# Designing a nanobody against an archaeal EF1B domain protein

The target is an archaeal protein containing the guanine nucleotide exchange domain of the beta/delta subunit of translation elongation factor EF1B. The site lies mostly on beta strands, where hydrophobic and charged side chains sit together.

Target sequence: MPQSGSSIHLPRMPVPRSLKGGIHMGEVIVKYKVMLESDSMNRIDDVCKEIDSMDKEIGAVQFVEKKPLAFGLMFIEVTAIIQDGEEFENPLGKFEDLVKSFEGVTEIETLEMGRL

Starting binder, a 122-residue nanobody (VHH): QVQLVESGGGSVQPGESLRLSCQASGRISDFLMLAWYRQAPGKQRELVARIFRDGTKEYGDSAWGRFTISRDNTRNTVYLQMTSLNVEDTAVYYCNGVPSERSGYGGFDVYWGRGTQVTVSS

A model of the two together, with the target as the first chain:
């Protein structure tokens, strides 16, 4: 089996990133569970559209699905590919924070993750 | 467990075409994503093309306009049609697949083939 593509190893000393520059070397595929306030179920379609329209540089959303939770409530399952190279500061956190900023969203939980 | 086996690599001259195949040992209709990556000597592995379960395709910058990814679910095979090859396309090409179902706690399974060499030289 081929080795997964490791990022170019950067030394700890201050080395300009242009000397070790690679295009987006690390990709992570992530599945999230996104929860809404029970009083905000009427917004679920709008939230799906907001997630689907996110800036691809923050995360390339591939699938957005509504799923039943309980007692007529729904949650959103999101699959995204996120760039996680050495040049990115907290890329998963930035994606998650943006999703949590949408009106009605209360929580985002990682269900599955894999490094490509 | 799914095995991915690439074939179709070889030596060609600049401007020629080549078709790579990736045979899966299991049903690829169950995969969320299938992809081709490549790695040239001394370079980082890079995306060439990917195809998702819904048929959506994405191409890396180096492949756009020249390469086409496709899949045949009945043959459990993924293809990469490469045209207008140049020396910079010389690399080992890897098949990659991510099933829709997880096999463990909190993680996607990620499968890789062993790769097939493509050499473009005059």

Numbering runs sequentially along each chain, with no antibody scheme. Substitutions are always in the binder, whose variable loops are CDR1, CDR2 and CDR3. Nothing here is measured: every structure is predicted, and every effect on binding is a computational judgment of that modelled interface.

## Variant 1

Q: E58 in CDR2 hydrogen-bonds to target Q62. What does E58->I do?

A: Predicted affinity decreases sharply, and the binder cannot be placed reliably. A hydrophobic side chain may be a poor fit for this polar spot. The starting design stays.

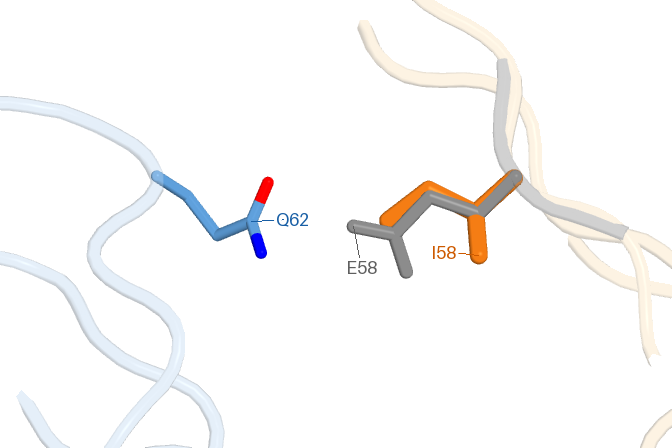
E58->I beside target Q62, with the old side chain gray, the new one orange and the target blue. Only one of the repeated predictions is pictured each time, with dashes for its possible hydrogen bonds; the description keeps to bonds found in a majority of the models.

## Variant 2

Q: What if E58->I comes with N96->D, R102->Q and G107->L in CDR3? Binder E58 bonds to target Q62, and R102 forms a salt bridge with target E112. Binder N96 grazes target L116, and G107 grazes target E112 and M113.

A: The set is predicted to impair binding and is dropped. No dependable binding geometry emerges, so contacts cannot explain the result.

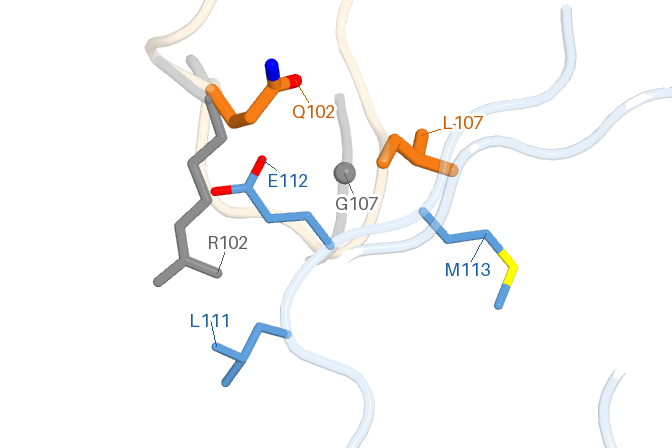
R102->Q and G107->L with target L111, E112 and M113.

## Variant 3

Q: V110 in CDR3 rests against target L116. How does V110->Y fare?

A: The modelled interface deteriorates, leaving the binder's position uncertain. Tyrosine is perhaps too bulky for the space, and valine stays.

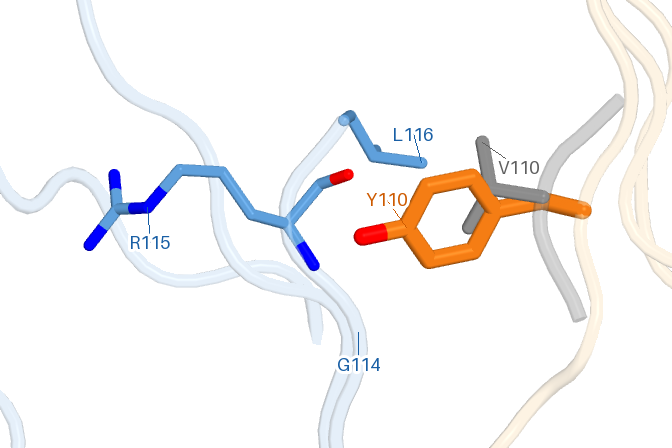
V110->Y near target G114, R115 and L116.

## Variant 4

Q: R102 in CDR3 lies against target E112 and forms a salt bridge with it. What follows from R102->S?

A: This substitution is predicted to improve binding and joins the best design so far. The binder shifts, and serine only brushes target E112. Exposed salt bridges often contribute little, and a smaller side chain may let the loop settle more comfortably.

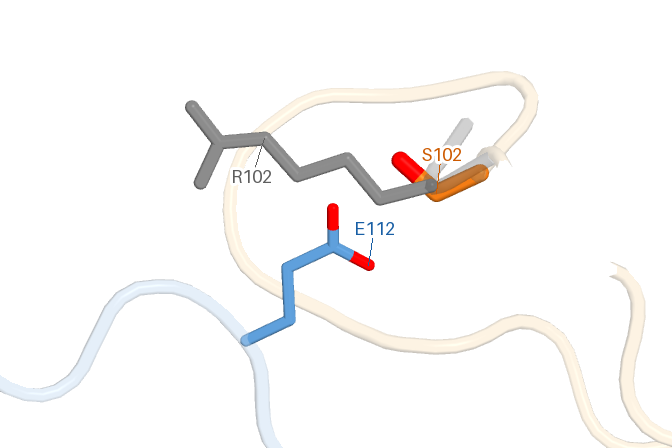
R102->S beside target E112.

## Variant 5

Q: R50 in CDR2 pairs with the charge of target E27 and leans on target I81. In CDR3, S100 grazes target K31, while Y111 has no stable partner. What do R50->F, S100->E and Y111->F do?

A: They are predicted to be strongly deleterious and are discarded. The complex is too uncertain to read. Losing the positive charge beside target E27 could matter, but that change is not isolated.

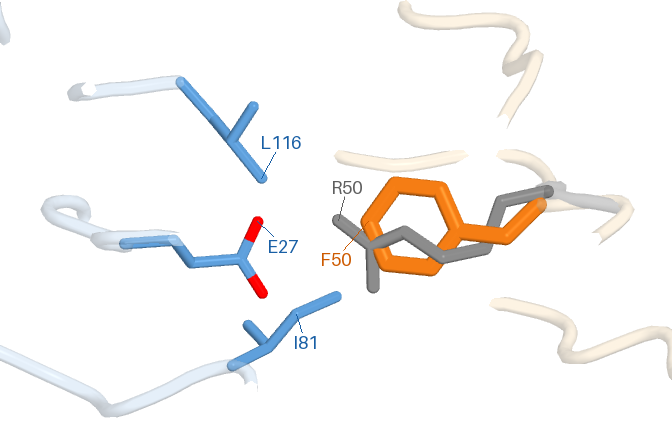
R50->F with target E27, I81 and L116.

## Variant 6

Q: What about M33->D, R50->Y, G106->I and G107->H? M33 in CDR1 contacts target L116, R50 engages target E27 and I81, and both CDR3 glycines skim the target strand around E112 and M113.

A: Predicted affinity decreases steeply, with no reliable placement, and none is kept. A charge beside leucine, a lost salt bridge or crowding along the strand might each contribute.

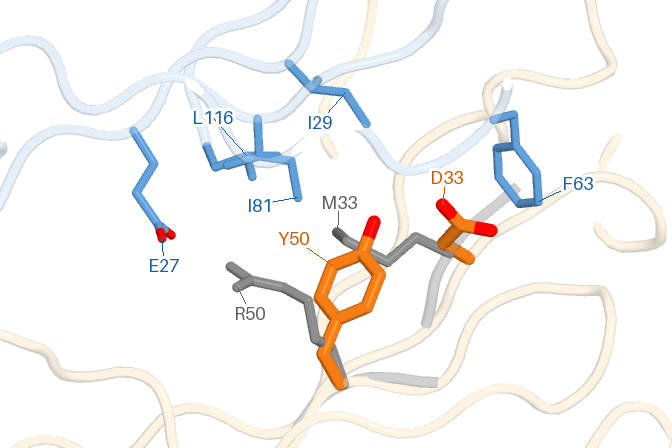
R50->Y and M33->D among target E27, I29, F63, I81 and L116.

## Variant 7

Q: Y105 in CDR3 makes no lasting contact with the target. What is the effect of Y105->R?

A: It is predicted to be neutral, so tyrosine stays. The binder shifts, bringing its framework W112 against target L116. Arginine finds no stable partner either, which probably explains the indifference.

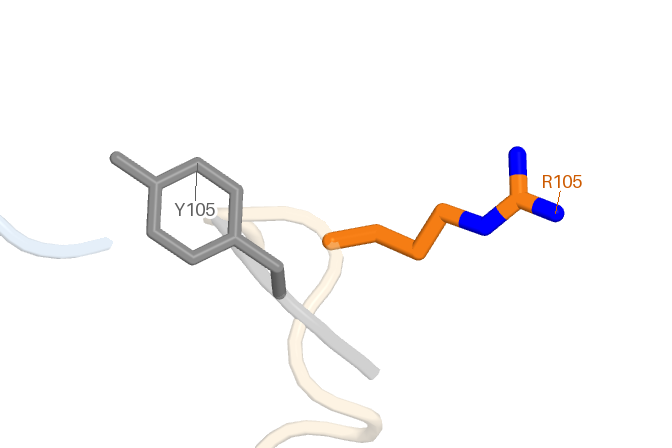
Y105->R, with no target residue near enough to draw.

## Variant 8

Q: R53 in CDR2 contacts target F63 and forms a salt bridge with target E65. How does R53->T fare?

A: Predicted affinity is essentially unchanged, and threonine is not adopted. It still touches target F63, while a shift lets binder S102 hydrogen-bond to target E112. The salt bridge appears dispensable.

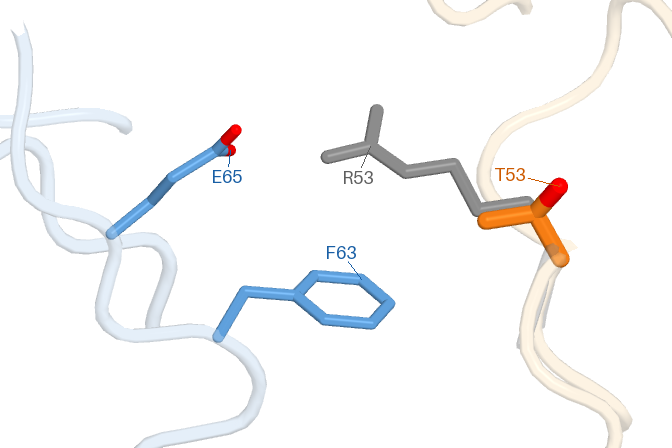
R53->T beside target F63 and E65.

## Variant 9

Q: What happens with D54->T, S102->D, F108->I and Y111->I? F108 in CDR3 nestles among target I29, V30, K31, E112 and M113, bonding backbone to backbone with the last. D54 in CDR2 contacts target F63, S102 brushes target E112, and binder Y111 lacks a steady partner.

A: The modelled interface deteriorates severely, no trustworthy arrangement emerges, and the set is dropped. Plausible causes include removing the well-packed ring and placing an acid near target E112.

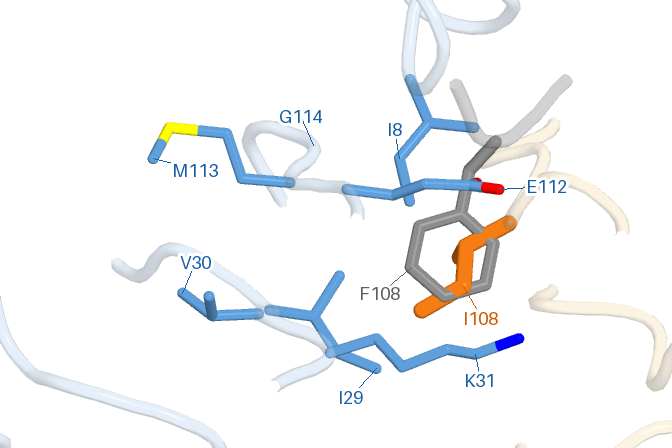
F108->I with target residues including I29, V30, K31, E112 and M113.

## Variant 10

Q: How do R50->F, R53->Q, N96->W and F108->H fare together? The binder's arginines pair with target E27 and E65, respectively. Its N96 grazes target L116, and its F108 occupies the patch around target I29 and M113.

A: They are predicted to diminish binding greatly and are left behind. The binder has no well-defined position. Losing the salt bridges and the hydrophobic ring together may be too costly, though the bulky tryptophan could also interfere.

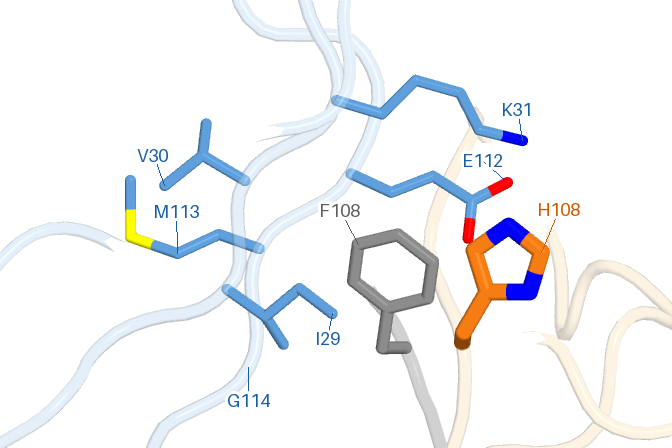
F108->H among target I29, V30, K31, E112, M113 and G114.

## Variant 11

Q: Binder D54 rests on target F63, while G106 and G107 in CDR3 skim the strand around target E112. What do D54->Y, G106->N and G107->E do?

A: The modelled interface holds about level, and the set is not retained. Binder Y54 contacts target P2 and F63, and N106 makes a backbone hydrogen bond with target M113. The shifted binder also bonds S102 to target E112, contacts target L116 through W112 instead of V110, and loses its salt bridge to target E65. Gains and losses seem to cancel.

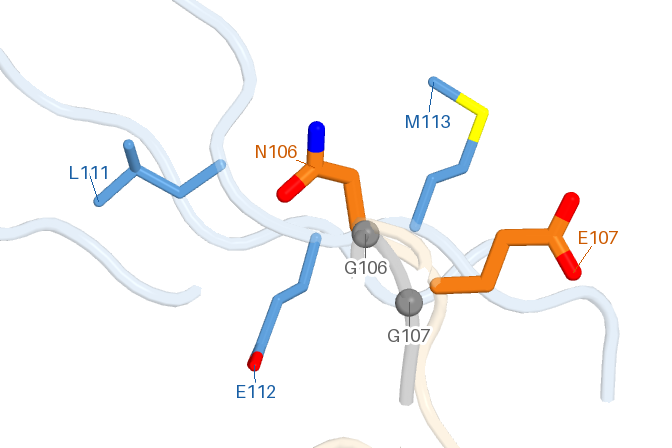
G106->N and G107->E alongside target L111, E112 and M113.

## Variant 12

Q: F52 in CDR2 lies against target Q62, F63 and I81. In CDR3, V98 grazes target L116, and G106 skims target L111 through M113. What follows from F52->Q, V98->Y and G106->V?

A: The combination is predicted to impair binding severely and is discarded. Its geometry is uncertain. The larger CDR3 side chains might crowd the interface, but their effects cannot be separated from that of F52->Q.

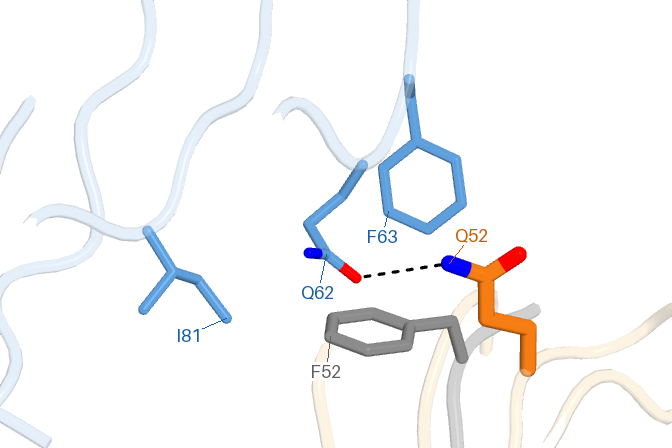
F52->Q with target Q62, F63 and I81.

## Variant 13

Q: What about F52->N, E101->Q, Y105->R and G107->E? Binder F52 contacts target Q62, F63 and I81. In CDR3, E101 and Y105 lack stable partners, and G107 brushes target E112 and M113.

A: Predicted affinity increases, and all four enter the best design so far. Binder N52 hydrogen-bonds to target Q62 and still touches F63, while the other new residues make little contact. As the binder shifts, its M33 moves from target L116 to I29 and Q62, its framework Y37 presses on target E27, and its D54 eases off target F63. The new bond and repacking may help, though no substitution earns sole credit.

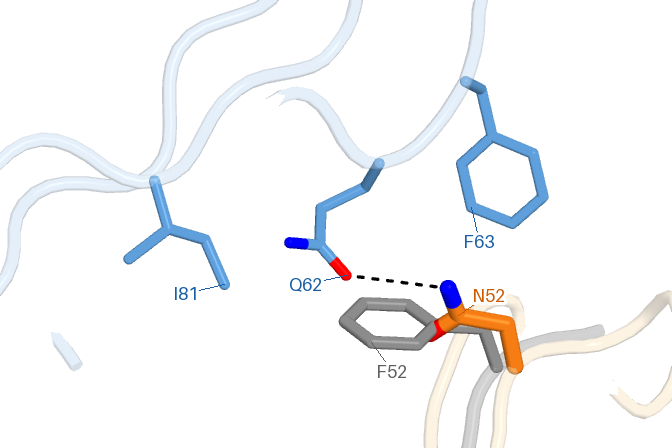
F52->N with target Q62, F63 and I81.

## Variant 14

Q: Binder E58 still hydrogen-bonds to target Q62. What does E58->T do?

A: The change is predicted to be neutral, and glutamate stays. The binder shifts, and threonine makes no lasting contact. This suggests that isoleucine's earlier penalty reflects its hydrophobic bulk more than the missing bond, although the surrounding design now differs.

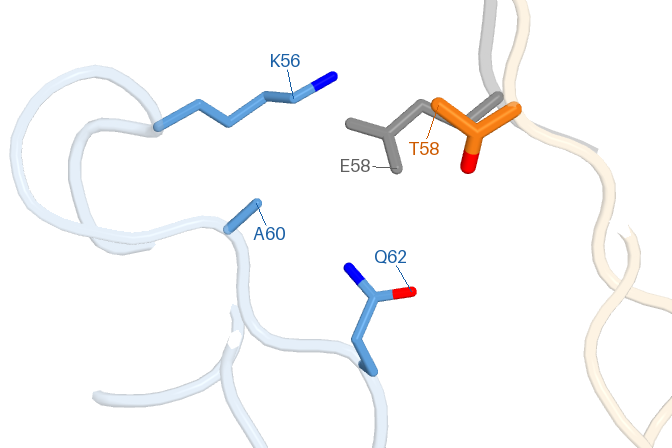
E58->T near target K56, A60 and Q62.

## Variant 15

Q: Binder R53 and D54 now only graze target F63, and P99 in CDR3 has no steady partner. How do R53->S, D54->N and P99->K fare?

A: They are predicted to boost binding greatly, and all are carried forward. Binder N54 settles against target F63, while S53 and K99 make little or no contact. In the shifted binder, S100 hydrogen-bonds to target K31 and E112, and Q101 gains a backbone hydrogen bond to target E112. Removing proline may free CDR3 to make these bonds, but the CDR2 changes could matter too.

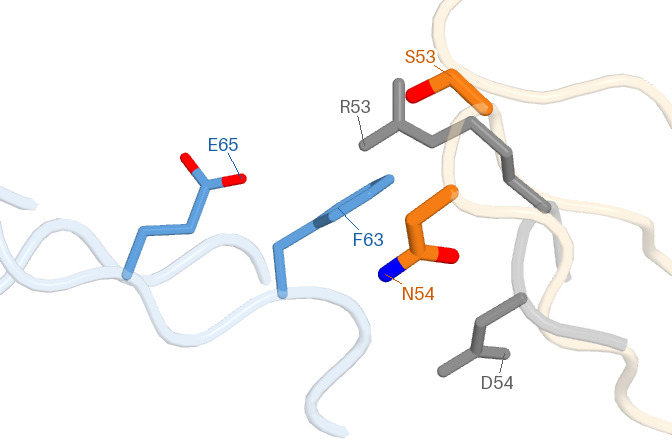
R53->S and D54->N beside target F63 and E65.

## Variant 16

Q: What happens with E58->M, N96->I, R105->K and F108->Y? Binder E58 bonds to target Q62, and N96 grazes target L116. Binder R105 now pairs with target E109, close to the like charge of target K33, and F108 fills the patch around target I29, K31 and M113.

A: Predicted affinity decreases sharply, and the set is dropped. The bond to target Q62 and the bridge to target E109 disappear. Binder Y108 keeps its backbone bond but loses target K31. CDR1 gives up contacts with target I29, Q62 and F63. These losses apparently outweigh the shifted binder's gains: M33 on target L116, V98 on target I29, and a restored salt bridge from R50 to target E27.

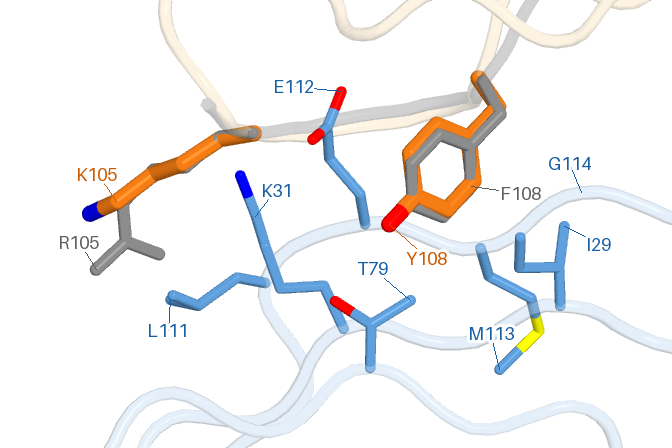
F108->Y and R105->K with target residues including I29, K31, L111, E112 and M113.

## What this target wants

Variant 15 is the overall best, with a confidently modelled interface and much better predicted binding than the start. It carries F52->N, R53->S, D54->N, P99->K, E101->Q, R102->S, Y105->R and G107->E.

Final sequence: QVQLVESGGGSVQPGESLRLSCQASGRISDFLMLAWYRQAPGKQRELVARINSNGTKEYGDSAWGRFTISRDNTRNTVYLQMTSLNVEDTAVYYCNGVKSQSSGRGEFDVYWGRGTQVTVSS

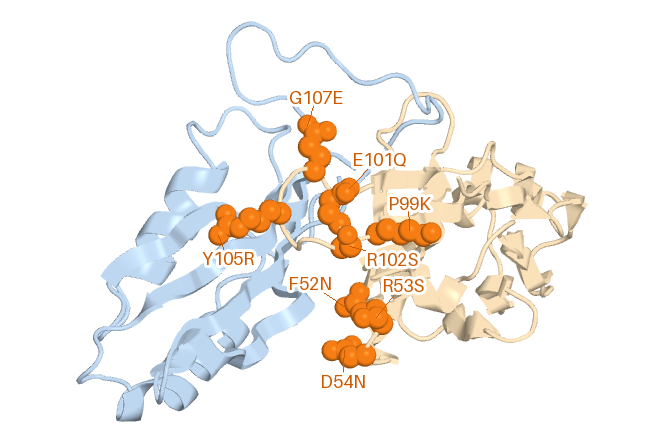
The final complex, with the target pale blue, the binder pale orange and side chains that differ from the start as orange spheres.

The predictions favor a CDR3 that lies along the target strand from L111 to M113, held by backbone hydrogen bonds from binder Q101, G106 and F108. They favor phenylalanine at binder position 108, small polar serines at 100 and 102 near target E112, and compact valine at 110 against target L116.

Around target Q62 and F63, the favored binder combines hydrophobic L32 and M33 with asparagines at 52 and 54 and a polar residue at 58. It keeps R50 against target I81 and Y37 bonded to target E27.

The predictions argue against isoleucine at binder position 58 and tyrosine at 110. Every variant replacing binder R50 or F108 also fares much worse, though always with other substitutions present. Salt bridges to target E65 and E112 appear unnecessary; close packing and hydrogen bonds seem to serve this surface better.